The starting design is a 118-residue nanobody that rests all three of its complementarity-determining regions (CDRs) on a patch of strands and loops of the PkDa repeat protein from Eggerthella sp. The complexes described here are computer models, and every binding outcome is a prediction drawn from them, not a measurement.

Target sequence: MVSATLTSCAASDTGSRTPVTSSDQKEAAASDMTVTVSVESSAADGSVSAETSVSLPEGASAYDALMACGLDVVSESSQYGQYVSAIDGLAAGDHGDMSGWMFSVNGEAGQEACDKCKLQDGDTVLWSYSV

Starting nanobody: QVKLEESGGGLVQAGGSLRLSCAASGRTFGFNAMGWFRQTPGKERELVAAINLFGGRTHYADSVKGRFTISRDNAKSTVYLQMNSLKPEDTAVYYCAALGPGLKVYYWGPGTQVTVSS

The two are predicted to dock like this:
């Protein structure tokens, strides 16, 4: 099932004349949940800003949601978990030695690595650049 | 879930050196930096030094620049604060902290006393 709620990732089924069984096409990994991912950088210069509704498999993480947004995400894997170091060219350190990206889920700051923070249907994930 | 364990505090004469260590344990965590704060009685904790665990970028308070060096050993999940040319004004409880961007503190260590005698 494809959910297109709003924003730039909308998909619609515009069946025209001949219905075709679509067992093999982009039944994109239709998911049991939809989350909203917001990305903002107003603390720096606002150069990266997006809001995207994404469909994800049950059990997906905050990292999975970000990776599904069609943004240019740079991340590093470590013994600590995944670390997002840049989004659309805005990188950690670009606006001060300790500047960088962090996330929250439904207004609560993430305290686990983003790849371990499981989401639920209807969650709002905010990625914000802090300086 | 994440524990910070400090070591290396103590009594030292002015002009001397100490090396503090802070080990982070836990399986996964959302912080990307570690650092040291210090506190004297009646004052707020103040940042001393911080290091980014992924790029190694460092930050120092003006009062310690050139005298203190923060470093890391990611394989041991440990950061170090080398404190040289110590002054009585450096006397404080030093706290390790696990940090996020913008110096947001996720976890504090229990603190270790550093006393610099004149």
């Amino acid at each position: 099932m494809v959910s297109a709620t709003l924003t730039s990732c909308a998909a619609s089924d515009t069946g025209s004349r001949t219905p075709v069984t679509s067992s093999d096409q982009k039944e994109a990994a239709a998911s049991d949940m939809t989350v909203t991912v917001s990305v903002e950088s107003s603390a720096a210069d606002g150069s990266v800003s997006a809001e995207t509704s994404v469909s994800l498999p049950e059990g997906a993480s905050a990292y999975d949601a970000l990776m599904a947004c069609g943004l240019d995400v740079v991340s590093e894997s470590s013994q600590y978990g995944q670390y997002v170091s840049a989004i659309d060219g805005l990188a950690a350190g670009d606006h001060g030695d300790m500047s960088g990206w962090m996330f929250s889920v439904n207004g609560e700051a993430g305290q686990e690595a983003c790849d371990k923070c499981k989401l639920q249907d209807g969650d709002t994930v905010l990625w914000s650049y802090s300086v | 879930q994440v524990k910070l364990e400090e070591s290396g505090g103590g009594l030292v004469q002015a002009g001397g050196s100490l090396r503090l260590s802070c080990a982070a344990s836990g399986r996964t965590f959302g912080f990307n930096a570690m650092g040291w704060f210090r506190q004297t009685p009646g004052k707020e904790r103040e940042l001393v030094a911080a290091i980014n665990l992924f790029g190694g970028r460092t930050h120092y308070a003006d009062s310690v620049k050139g005298r203190f060096t923060i470093s890391r050993d990611n394989a041991k999940s440990t950061v170090y604060l080398q404190m040289n040319s110590l002054k009585p004004e450096d006397t404080a409880v030093y706290y390790c902290a696990a940090l996020g961007p913008g110096l947001k503190v996720y976890y504090w260590g229990p603190g270790t006393q550093v006393t610099v005698s004149s």

Residues are numbered sequentially along each chain, not by an antibody scheme. CDR1 and CDR2 gather around the target's Tyr80 and Tyr83, while CDR3 lies against its Met98, Gly100 and Met102. The nanobody's Gly30 and Gly102 make main-chain hydrogen bonds to the target's Gln111 and Met98, respectively. Each round mutates the incumbent, the best design so far, and is judged against it.

Round 1 changes arginine 57 to asparagine in CDR2, and the variant ranks lower. Arg57 hydrogen-bonds to the backbone of the target's Ala92 and Asp97 and lies against Gly93 and Asp97. With asparagine, the nanobody cannot be placed reliably. A short, neutral side chain probably cannot replace arginine's reach toward this acidic loop.

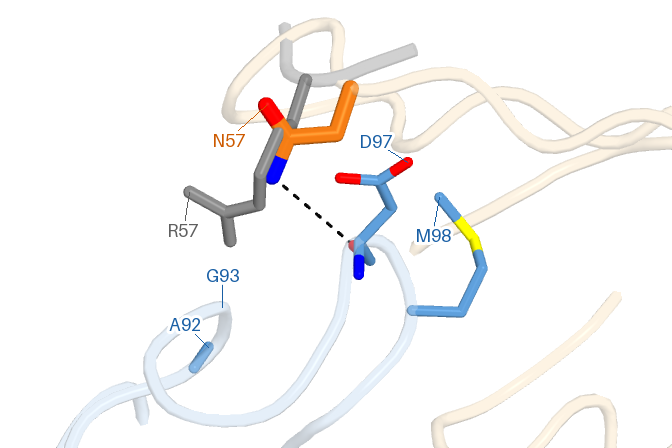
Arginine 57 (gray) to asparagine (orange), with the target's Ala92, Gly93, Asp97 and Met98 in blue. Each close-up shows one of several predicted models, with close polar atoms joined by dashes; only those that persist from model to model count as bonds in the text.

In round 2, leucine 53 to threonine is predicted to be severely damaging. Leu53, in CDR2, rests against the target's Tyr80, whereas the mutant has no dependable binding geometry. Threonine is smaller and more polar, so it may cover the aromatic ring poorly.

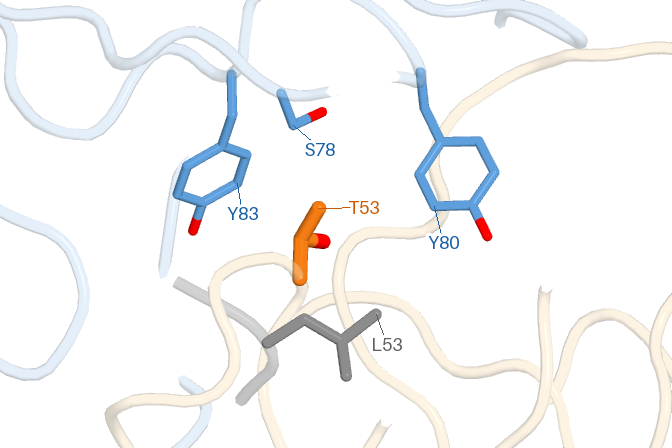
Leucine 53 to threonine, beside the target's Ser78, Tyr80 and Tyr83.

Round 3 combines phenylalanine 29 to histidine in CDR1 with leucine 103 to asparagine and tyrosine 106 to glutamine in CDR3. The combination ranks far lower. In the incumbent, Phe29 meets target Tyr80, Leu103 meets target Met98, and Tyr106 grazes target Met102 and Gly110. The mutant's placement is uncertain. Loss of hydrophobic surface is a plausible cause, but no single mutation can be blamed.

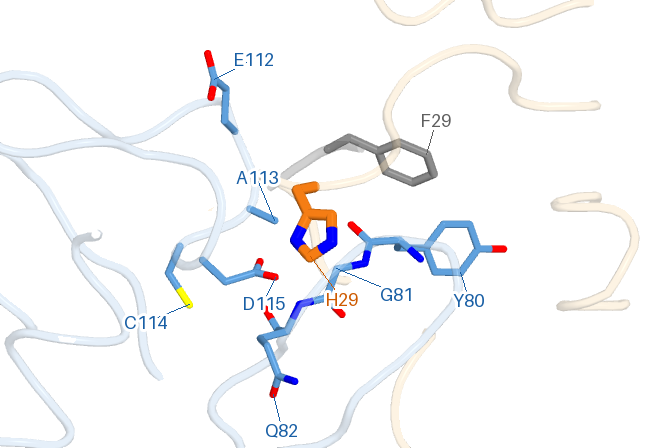
Phenylalanine 29 to histidine, overlaid on the earlier design's pose, with target residues including Tyr80, Glu112 and Ala113.

Tyrosine 107 to lysine, in round 4, is predicted to be tolerated, with little change in rank. This CDR3 tyrosine only brushes the target's Gln111, and lysine finds no lasting partner. The nanobody's Thr28 and Ser77 also stop packing against target Lys116 and Tyr80, respectively, at no evident cost. The starting design remains the incumbent.

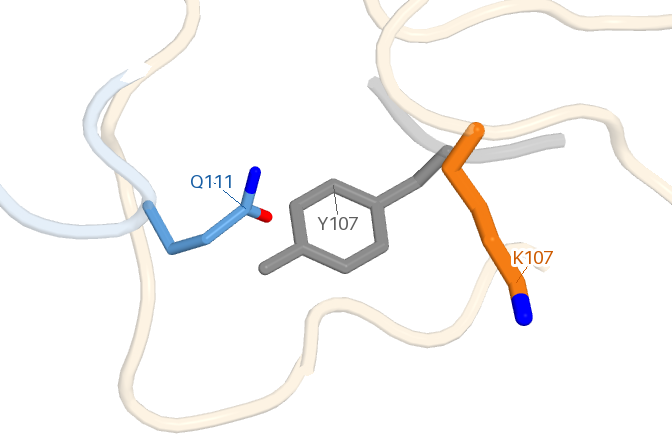
Tyrosine 107 to lysine, near the target's Gln111.

Round 5 changes tyrosine 106 to phenylalanine, which ranks higher and is carried forward. Without its hydroxyl, the ring still skims the target's Met102 and Gly110, and now Ala109 too. Elsewhere, the nanobody's His59 settles against target Asp97. A less polar ring may suit the methionine's surroundings, though such light contacts do not fully explain the gain.

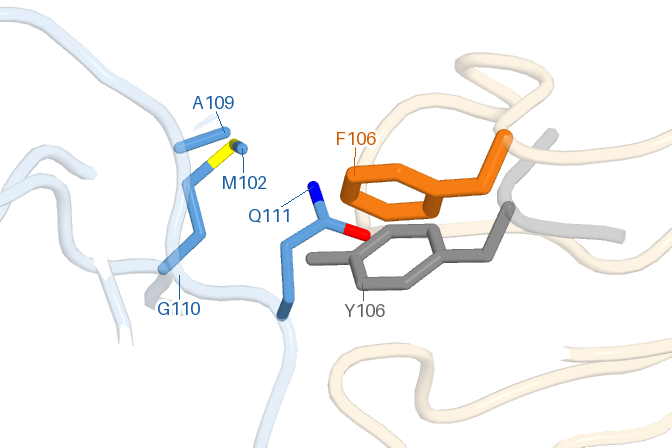
Tyrosine 106 to phenylalanine, with the target's Met102, Ala109, Gly110 and Gln111.

In round 6, glycine 55 to glutamate is predicted to be strongly advantageous. The CDR2 glycine has no stable contact, but glutamate both lies against the target's Tyr83 and hydrogen-bonds to it. The nanobody's Asn52 gains a hydrogen bond to the same tyrosine, although its Leu53 loses contact with target Tyr80. Glutamate offers methylene groups for a tyrosine's ring and a carboxylate for its hydroxyl, which probably explains the benefit. This variant becomes the incumbent.

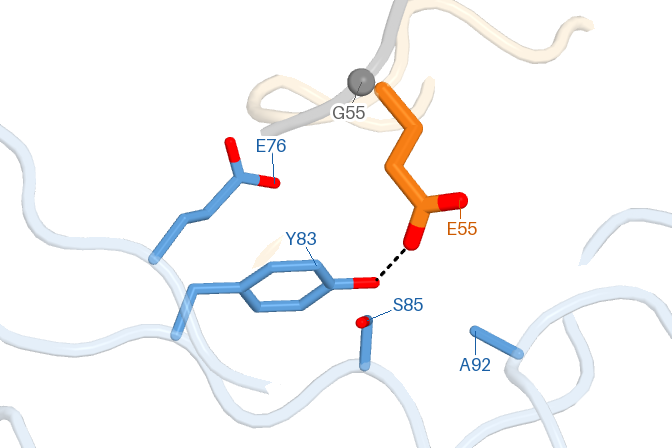
Glycine 55 to glutamate, with the target's Glu76, Tyr83, Ser85 and Ala92.

Round 7 takes phenylalanine 54 to leucine in CDR2, and the design ranks much lower. Both side chains touch the target's Ser78 and Tyr83. The losses appear elsewhere, in the hydrogen bonds from nanobody Gly30 to target Gln111 and from nanobody Asn52 to target Tyr83. A residue can apparently keep its own partners yet alter how the surrounding loops sit.

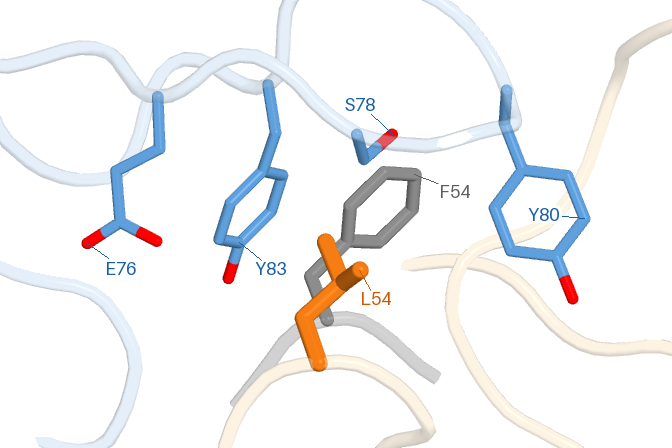
Phenylalanine 54 to leucine, among the target's Glu76, Ser78, Tyr80 and Tyr83.

Glutamate 55 to arginine, in round 8, is predicted to be highly damaging. Arginine gives up the packing and hydrogen bond with target Tyr83 and only grazes Glu76 and Ser85. The nanobody's Asn52 also loses its bond to Tyr83, and its Arg57 loses the bond to the backbone of target Asp97 while gaining contact with Met98. The result supports the inference that engaging Tyr83 matters more than simply having a long side chain here.

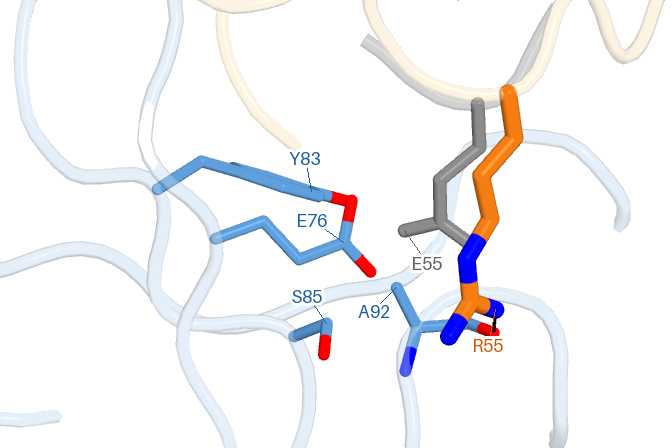
Glutamate 55 to arginine, with the target's Glu76, Tyr83, Ser85 and Ala92.

Round 9 introduces threonine 28 to asparagine and asparagine 32 to aspartate in CDR1, together with phenylalanine 54 to isoleucine. The variant ranks higher, and all three mutations pass into the incumbent. Position 28 moves from the target's Gln111 to its Glu112 and Lys116, position 32 stays against target Tyr83, and position 54 keeps Tyr83 while trading target Ser78 for Glu76. Isoleucine branches closer to the backbone than leucine and may fit differently, but the accompanying mutations could equally account for the contrast with round 7.

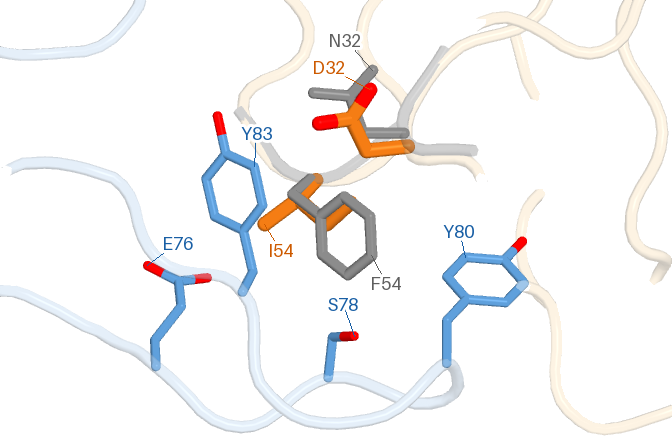
Phenylalanine 54 to isoleucine and asparagine 32 to aspartate, with the target's Glu76, Ser78, Tyr80 and Tyr83.

In round 10, proline 101 to threonine ranks lower. The CDR3 proline lies across the target's Gly100, Trp101 and Met102. Threonine retains only Gly100, although it adds a hydrogen bond to that residue's backbone. The bond seemingly does not repay the loss of proline's broader packing and, perhaps, its stiffening of the loop.

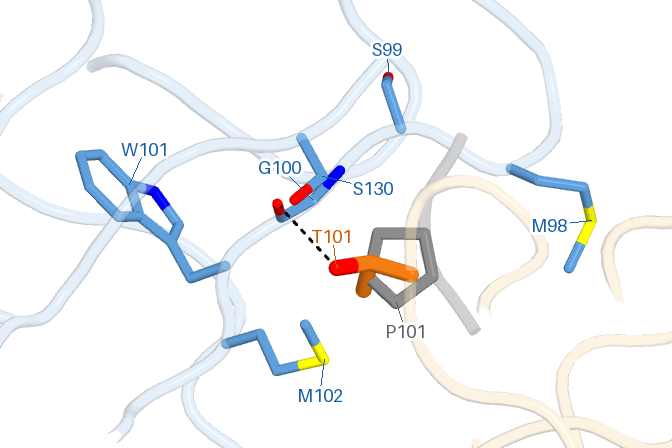
Proline 101 to threonine, with target residues including Gly100, Trp101 and Met102.

Round 11 changes asparagine 52 to arginine in CDR2 and is predicted to be damaging. Arginine preserves the hydrogen bond to target Tyr83, reaches Met98 and bonds to the backbone of Ser99. The nanobody's Ile54 and Phe106 also gain packing. However, its Glu55 no longer lies against Tyr83, and its Arg57 loses the bond to the backbone of target Asp97. The bulky newcomer may be displacing interactions more valuable than those it adds.

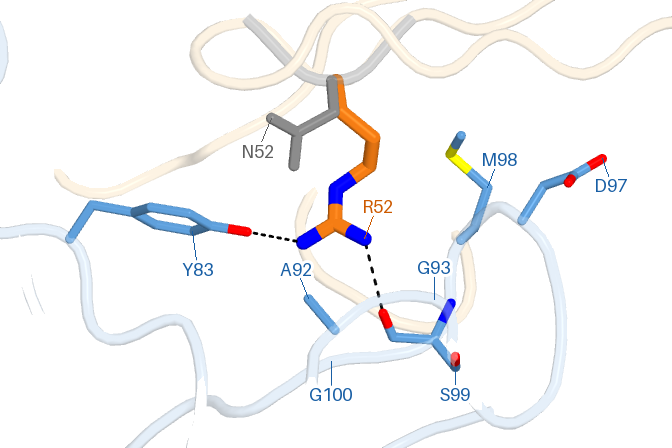
Asparagine 52 to arginine, with target residues including Tyr83, Asp97, Met98 and Ser99.

Round 12 reverts asparagine 28 to threonine, and the rank is essentially unchanged. Threonine keeps contact with the target's Lys116 but not Glu112. This suggests that the gain in round 9 owes more to position 32, position 54 or both. The incumbent keeps Asn28.

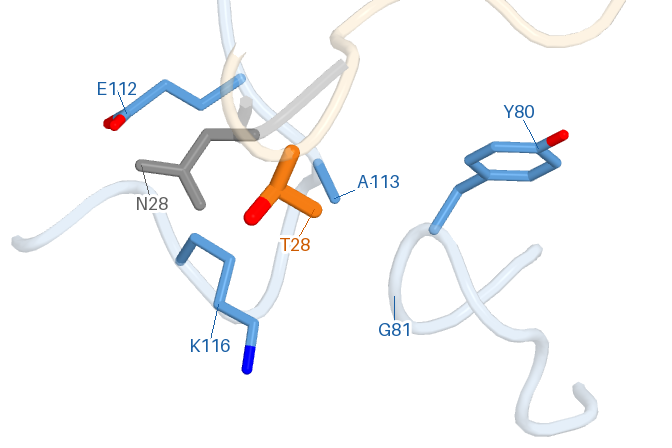
Asparagine 28 to threonine, near target residues including Glu112, Ala113 and Lys116.

Asparagine 28 to aspartate, in round 13, is predicted to be tolerated, without displacing the incumbent. Aspartate stays against target Lys116, leaves Glu112 and makes a main-chain hydrogen bond with Ala113. Any attraction to the lysine may be offset by the nearby glutamate, or this position may simply contribute little.

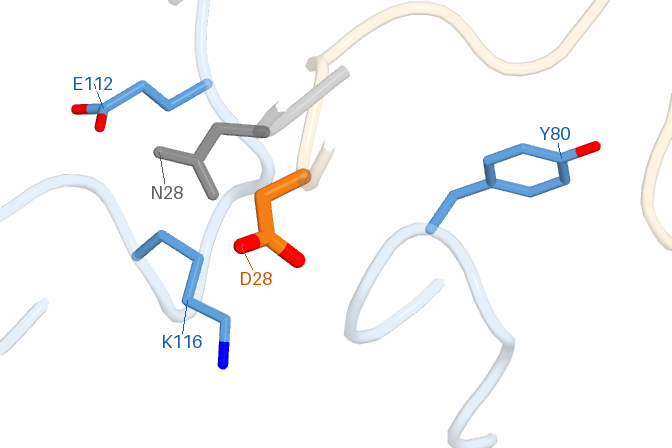
Asparagine 28 to aspartate, with the target's Tyr80, Glu112 and Lys116.

In round 14, phenylalanine 29 to tyrosine ranks about level with the incumbent and is not retained. Either residue sits against target Tyr80 and forms a main-chain hydrogen bond with Ala113, so there seems to be room for the hydroxyl but no reward for it. The nanobody's Asn28 slips away from target Glu112.

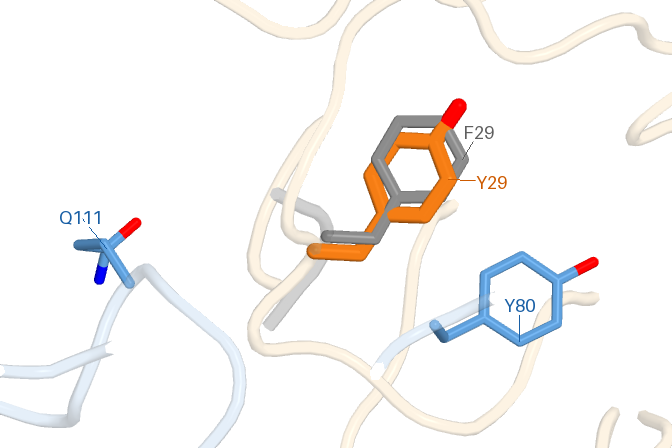
Phenylalanine 29 to tyrosine, with the target's Tyr80 and Gln111.

Round 15 changes leucine 53 to tyrosine, which ranks lower. In this incumbent Leu53 again touches target Tyr80, as does its replacement. Yet the nanobody's Glu55 loses its hydrogen bond to target Tyr83 and its Asn28 leaves target Glu112, while its Arg57 gains contact with target Ala92. The larger ring may nudge CDR2 out of its favored position.

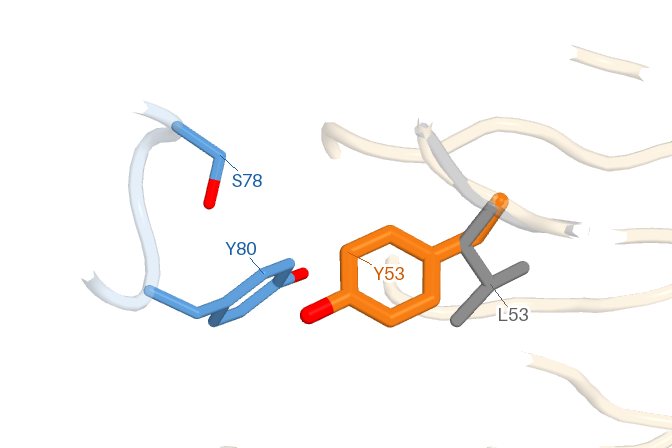
Leucine 53 to tyrosine, beside the target's Ser78 and Tyr80.

Leucine 53 to phenylalanine, in round 16, is predicted to be severely damaging. Contact with target Tyr80 survives, but the nanobody's Glu55 now lies close to target Glu76, bringing like charges together. Its Phe29 loses the main-chain bond to target Ala113, and its Arg57 packs against target Ala92 instead of Asp97. Again, an aromatic ring here appears to disturb the wider interface.

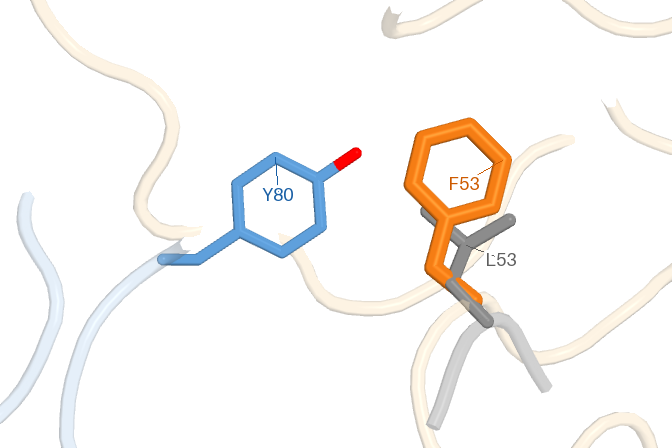
Leucine 53 to phenylalanine, beside the target's Tyr80.

The best design overall is the incumbent from round 9, which ranks far higher than the start and has a confidently modeled interface. It carries threonine 28 to asparagine, asparagine 32 to aspartate, phenylalanine 54 to isoleucine, glycine 55 to glutamate and tyrosine 106 to phenylalanine.

Final nanobody: QVKLEESGGGLVQAGGSLRLSCAASGRNFGFDAMGWFRQTPGKERELVAAINLIEGRTHYADSVKGRFTISRDNAKSTVYLQMNSLKPEDTAVYYCAALGPGLKVFYWGPGTQVTVSS

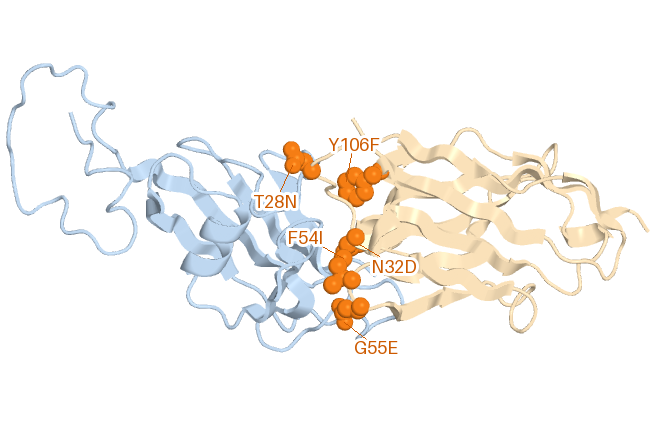
The final complex, with the target in pale blue, the nanobody in pale orange and side chains that differ from the start as orange spheres.

The predictions favor a binder that surrounds the target's Tyr83 with both packing and hydrogen bonds. Glutamate at binder position 55 gives the clearest single gain, with Asn52 bonding alongside it and Asp32 and Ile54, supported only in combination, lying against the same tyrosine. Target Tyr80 is best served by leucine at binder position 53 and phenylalanine or tyrosine at 29. The target's Asp97 loop pairs with the binder's long, positive Arg57, and its surface from Met98 to Met102 suits the nonpolar Pro101 and probably Leu103, with phenylalanine preferred to tyrosine at nearby position 106. Binder positions 28 and 107 accept the alternatives tried.

In the binder, the predictions disfavor threonine or aromatic rings at 53, arginine at 52 or 55, leucine alone at 54, asparagine at 57, threonine at 101, and polar replacement of 29, 103 and 106 together. Added contacts appear to be a poor trade when they loosen the arrangement around the target's Tyr83 and Asp97.